Student: The target is 2-C-methyl-D-erythritol 2,4-cyclodiphosphate synthase from Planctomycetota: MNPYEDIRIGLGTDSHRIEAGGPMILGGISIDYPAHFVGHSDADVLLHAITDAILSAAGLPDIGELFPNDREENRGRDSGEMLSLAVESFRRTGWRLSQIDCVVELEKPKISPWKDSIQRRISEILQIPSERVRVKGKTGEGVGEVGTGKLGKAICIALACRNLALDDN

The starting design is a 72-residue minibinder: QEEEEEEEDDALRAYLYEQIAKYFERKLRASSGGKDKKEQNEELRREMAIVLEILDRFFDDFMELMERQRRQ

Predicted structure:
Amino acid sequence: MNPYEDIRIGLGTDSHRIEAGGPMILGGISIDYPAHFVGHSDADVLLHAITDAILSAAGLPDIGELFPNDREENRGRDSGEMLSLAVESFRRTGWRLSQIDCVVELEKPKISPWKDSIQRRISEILQIPSERVRVKGKTGEGVGEVGTGKLGKAICIALACRNLALDDN
Amino acid sequence: QEEEEEEEDDALRAYLYEQIAKYFERKLRASSGGKDKKEQNEELRREMAIVLEILDRFFDDFMELMERQRRQ
């Protein structure tokens, strides 16, 4: 039972293999790096994790159910468009986003130079203030699939509320 | 007072642990594919640590929203 009827969290994760050939699409931006995530869309591991976190917080179907790979209308649709559609679905439930906090596990490239751009892009798509979007990078320390550069992962938690005023400065 | 705040912290922790448990239950069901048990266990522990780190950063924000709800 949820003792906080008007406050919820949602968790989302995603992972994608990495192959040679840039640019890398991450967090809705193009990063100048000679590798890319492999998947059915642009394989933006961070936006996918955010999408699922938001949908989970509202009890909505996950990304694969909303955007089946076998439908022509989803062909060529980038992850930013999918997240925008998920946000529209989320808002129709009456929930509002208060906070998005994410960790990206990626050995290379380092996220620090692009962190502000990533957070601004996510803020634009979600239409919440950029200070309510936090993204942190972690490496695999040279160990495992992340640490050897074969895999990138993202974990995101969304904090949602309804029937409450938020600071929308 | 302090007792009421302690009970609310306990309720918050219970809610957060329930959300974590639901998440990992779904993850385990979705990942029924062929990794060995030791590898799955290591991945689970690492993912749990990251989730807990994120929740620790959320704590103040969550408590602020609870306070606003109480005032309504």

How does it sit?

Tutor: Two helices lie against the target's strands. The first reaches target Y4, I9, L11 and T13. The second sets I50, V51, I54, F58 and F62 against a hydrophobic patch including target V103, I155, I157 and L159, with salt bridges alongside. All structures here, and all verdicts on binding, are computed rather than measured.

Student: What happens with I54T, D61S, F62L and R68A, all in the second helix?

Tutor: The modelled interaction holds level, so the starting sequence remains the working design. Binder positions 54, 61, 62 and 68 give up contacts with target V103, R134, I7 and I9, and A165, respectively. A new salt bridge from binder E43 to target K153 may compensate.

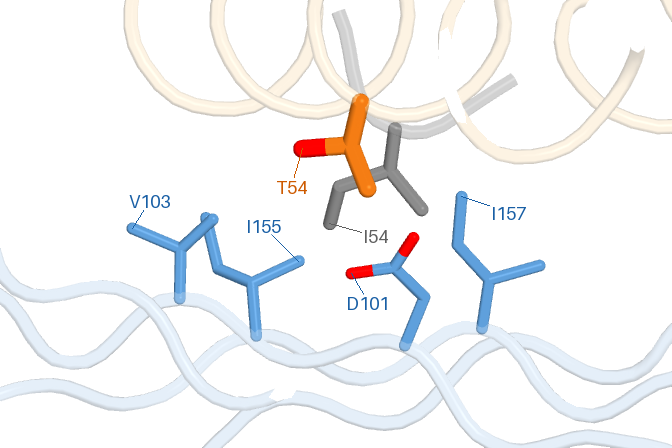
I54T beside target D101, V103, I155 and I157, with the old side chain gray, the new one orange and target residues blue. Here and below, any dashes link polar atoms that lie close in one sampled model; the text goes by what most predictions agree on, which may be fewer bonds.

Student: And L65R alone?

Tutor: There is no real change in the modelled interaction, and it is set aside. Arginine trades leucine's contact with target L159 for hydrogen bonds to S98 and Q99, but lies against the similarly charged R132. Gains and costs plausibly cancel.

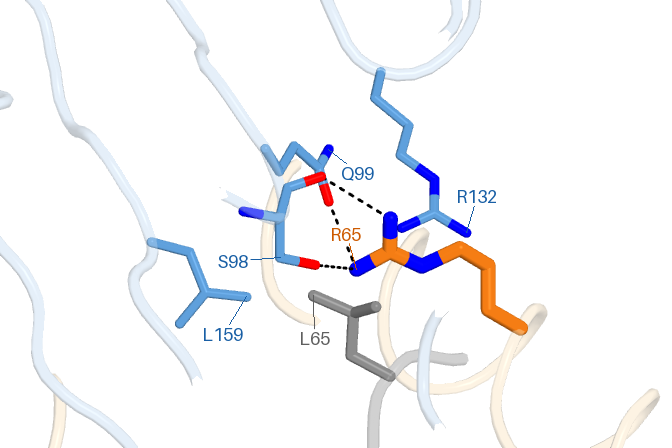
L65R near target S98, Q99, R132 and L159, with the old binder overlaid on the new pose.

Student: What about E8F and L16F in the first helix?

Tutor: The modelled interaction gets stronger, making this the working design. Both old side chains only grazed the target. Now F8 rests on target M1 and P3, and F16 on I9 and L159. Larger nonpolar rings probably bury more surface, though their shares can't be separated.

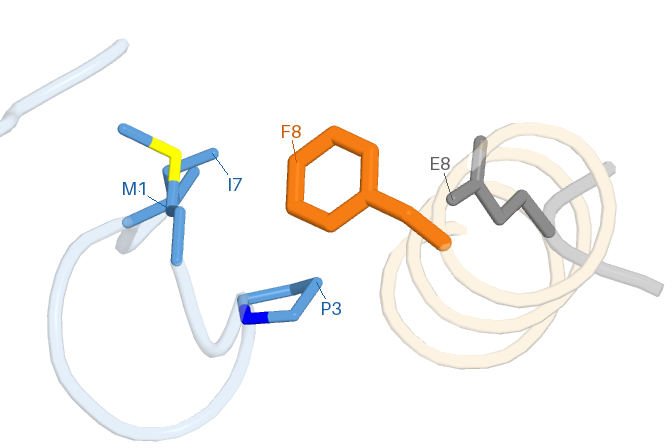
E8F with target M1, P3 and I7.

Student: Suppose the next step adds hydroxyls, with F8Y and F58Y.

Tutor: That weakens the modelled interaction, so both are dropped. Y8 loses target M1. Y58 gains hydrogen bonds to target D101 and nearby backbone, but loses I100 and A158. Those bonds may not repay the cost of burying a polar group.

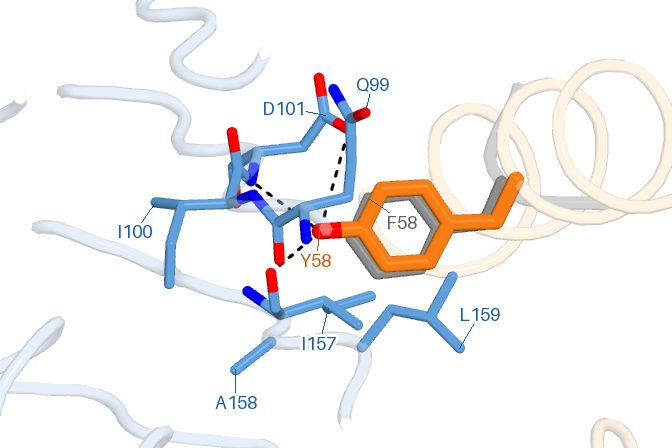
F58Y among target Q99, I100, D101, I157, A158 and L159.

Student: How about F8Y with Q19H, Y23R and F62M?

Tutor: The modelled interaction stays about the same, and nothing is kept. The pose shifts, leaving Y8 and H19 without lasting contact. R23 exchanges target L11 and T13 for a backbone hydrogen bond at I9, while M62 still reaches target I7 and L159. Binder F24 settles onto target I9, G10 and L11, perhaps offsetting the losses.

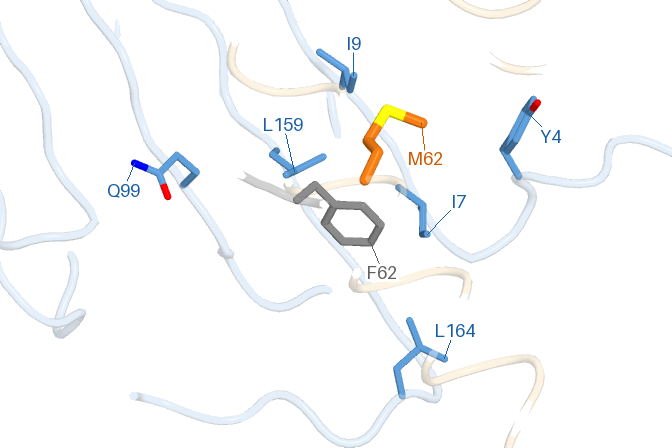
F62M with target Y4, I7, I9, Q99, L159 and L164.

Student: What do Y15E, K27Y, R57Y and Q69F do?

Tutor: They make the modelled interaction far weaker and are discarded. No reliable placement emerges, so only the old contacts offer clues. Y15 lay against target Y4 and R8, R57 paired with D101, and Q69 hydrogen-bonded to A165's backbone; K27 merely brushed T13. Disturbing several anchors together may be too much.

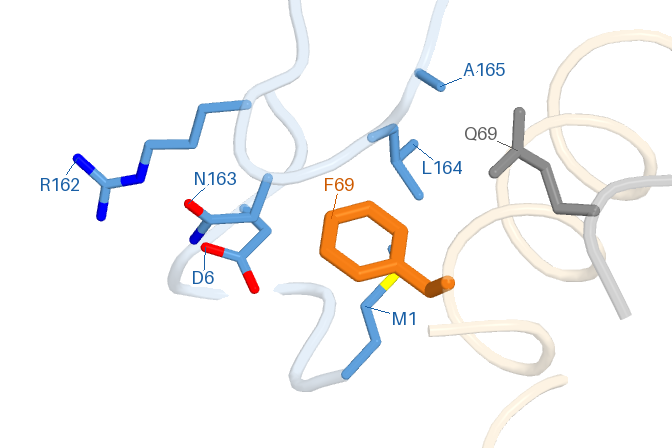
Q69F overlaid on the earlier pose, near target M1, D6, R162, N163, L164 and A165.

Student: Next, F16Y and F62L?

Tutor: A weaker modelled interaction results, and the working design stands. Both positions lose target L159, L62 also loses L164, and binder Y15 and Q19 let go of target I9. Poorer coverage of the hydrophobic patch is a possible cause.

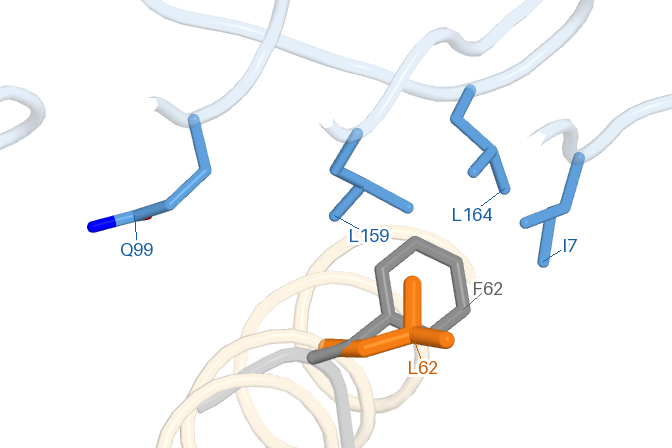
F62L beside target I7, Q99, L159 and L164.

Student: What about A11I, K27E, V51L and L55F?

Tutor: The modelled interaction weakens, so these are left behind. I11 sits closer against target P3 and Y4, and L51 adds I157. But F55 scarcely reaches I157, where leucine was seated, and E27 has no stable contact. Crowding is conceivable, though the contacts don't settle it.

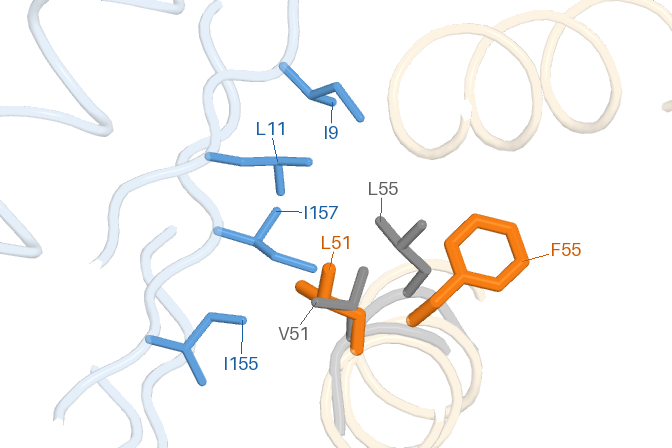
V51L and L55F facing target I9, L11, I155 and I157.

Student: And Y23L, E53H, I54F and F62M?

Tutor: The modelled interaction gets much weaker, with no dependable pose, and the set is rejected. Y23 had hydrogen-bonded to target T13, E53 paired with K136 and K138, and I54 fitted against D101, V103 and I157. Removing the negative charge or forcing a ring into the centre could each be responsible.

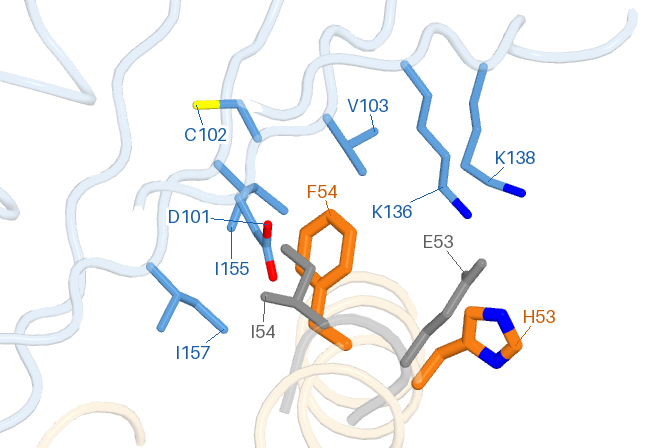
I54F and E53H with target D101, C102, V103, K136, K138, I155 and I157.

Student: What does F62L do by itself?

Tutor: It strengthens the modelled interaction and joins the working design. Leucine gives up target L164 but keeps I7 and L159, while binder Y15 and E18 gain hydrogen bonds to target Y4. The smaller side chain may let the helices settle better. This also suggests that F16Y was the liability in the earlier pair.

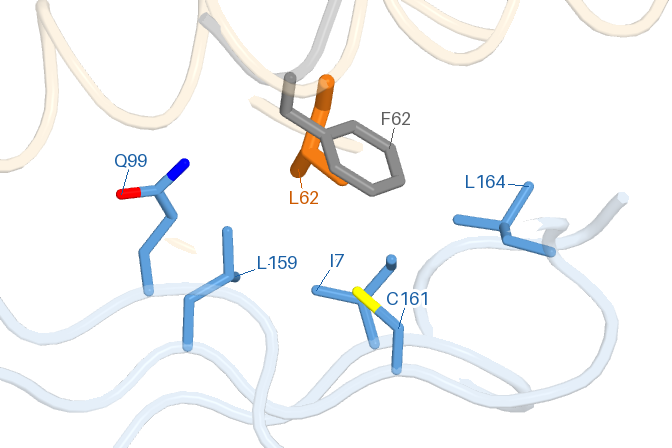
F62L with target I7, Q99, L159, C161 and L164.

Student: Then I54V and F58L?

Tutor: The modelled interaction is essentially unchanged, so neither is adopted. V54 keeps target D101 and I157 and adds V103. L58 retains only I157 and L159 from phenylalanine's broad footprint. The centre seems to tolerate smaller hydrophobic residues.

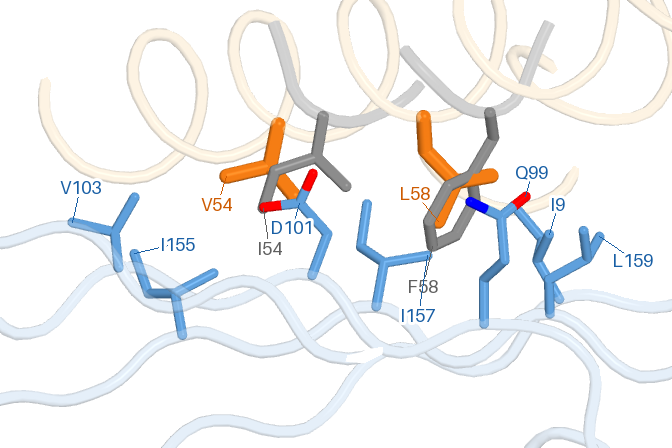
F58L and I54V against target I9, Q99, D101, V103, I155, I157 and L159.

Student: What about E47D, which keeps the charge?

Tutor: The modelled interaction gets weaker, and glutamate stays. Aspartate preserves the salt bridge to target K153 and the contact with I155, but its shorter side chain puts negative charge near target E105, which probably repels it. Some first-helix contacts also disappear.

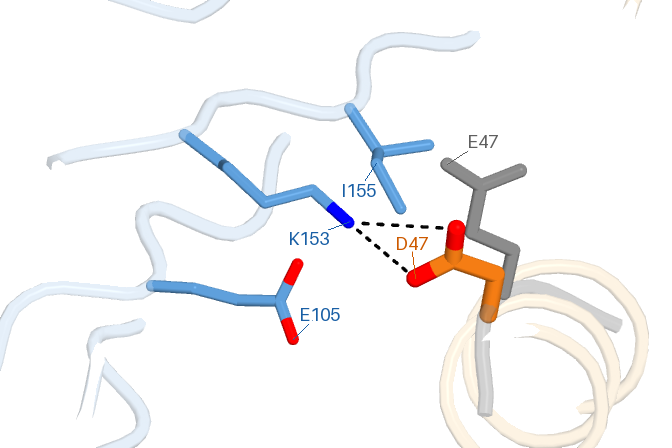
E47D near target E105, K153 and I155.

Student: And F58L together with L65R?

Tutor: This pair gives a stronger modelled interaction and enters the working design. L58 narrows its contacts to target Q99 and I157. Where L65 only skimmed the surface, R65 hydrogen-bonds to target S98, lies against R132 and L166, and forms a salt bridge with D168, perhaps offsetting the positive R96 and R132 nearby. Each substitution appeared earlier without a gain, so context seems to matter.

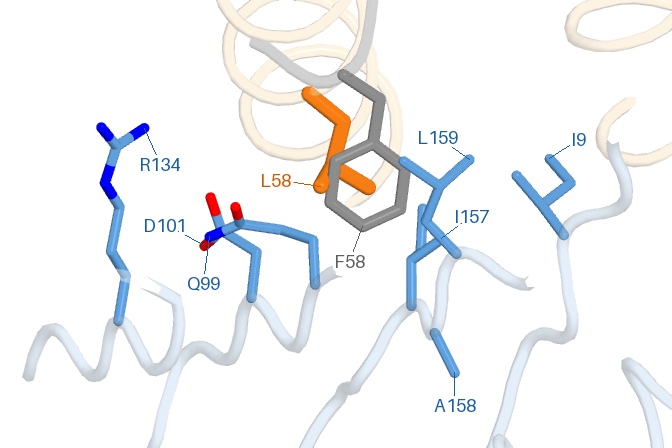
F58L among target I9, Q99, D101, R134, I157, A158 and L159.

Student: What follows from F16Y, I50P, I54L and R65G?

Tutor: A far weaker modelled interaction, without a trustworthy pose, so none is retained. F16 had covered target I7 and I9, while I50 and I54 shared V103 and I155. Glycine removes R65's side-chain contacts, and proline tends to break helices, making I50P a suspect, though an unproven one.

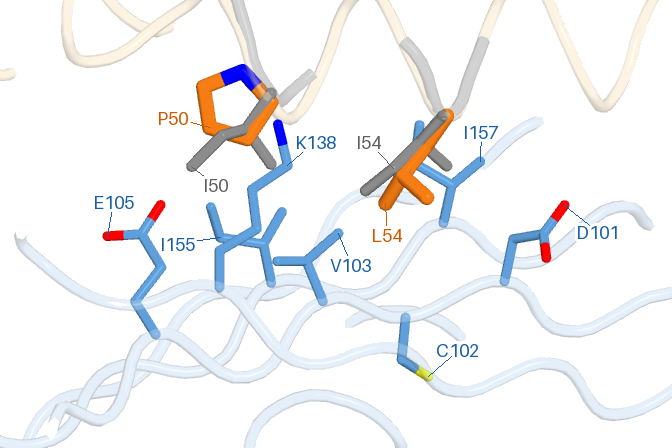
I54L and I50P with target D101, C102, V103, E105, K138, I155 and I157.

Student: How do I20V, Y23F, R46H and I54V fare?

Tutor: The modelled interaction grows stronger, and all are carried forward. Position 20 still makes only glancing contact. F23 keeps target L11 and T13, and binder K27 gains a hydrogen bond to T13. H46 replaces a salt bridge to target E105 with a hydrogen bond. V54 loses V103 and I155, and binder R57 loses its bridge to target D101. These contacts don't clearly explain the gain.

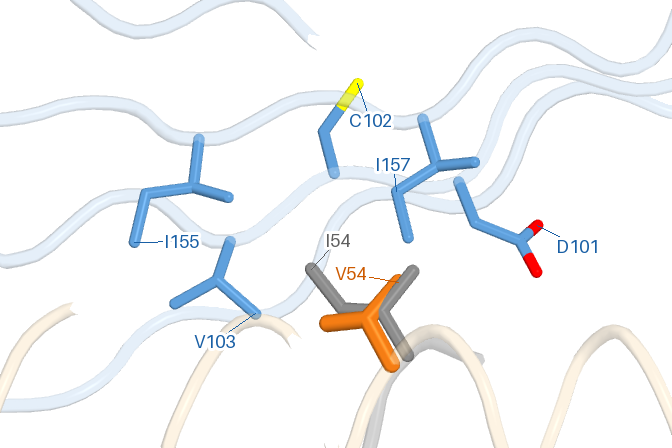
I54V beside target D101, C102, V103, I155 and I157.

Student: Which design is best overall?

Tutor: That last one, with a confidently placed interface and a modelled interaction far stronger than at the start: QEEEEEEFDDALRAYFYEQVAKFFERKLRASSGGKDKKEQNEELRHEMAIVLEVLDRLFDDLMERMERQRRQ

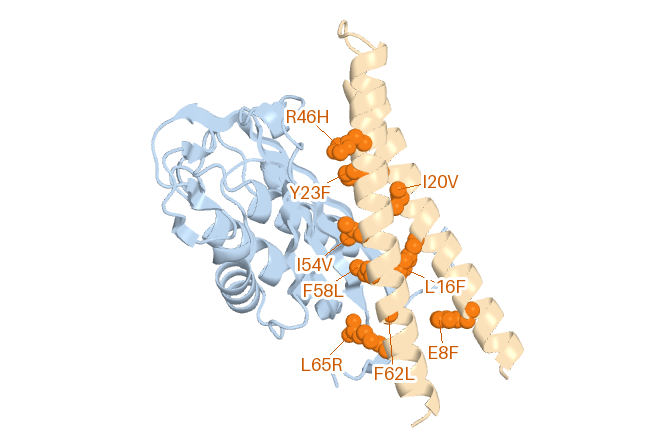
The final complex, with the target pale blue, the binder pale orange and side chains that differ from the start as orange spheres.

Student: So what does this target want from a binder?

Tutor: The predictions favor a hydrophobic core of modest side chains: binder I50, V51, V54, L55, L58 and L62 over target V103, I155, I157 and L159. In the first helix, they favor phenylalanines at 8, 16 and 23, covering target I7, I9, L11 and T13. Around the edge, binder E53 pairs with target K136 and K138, D61 pairs with R134, and R65 reaches S98.

They disfavor shortening binder E47 to aspartate. Less certainly, since these came with other substitutions, they argue against tyrosine at 16 or 58, bulky rings at 54 or 55, proline at 50, and removing several anchors at once.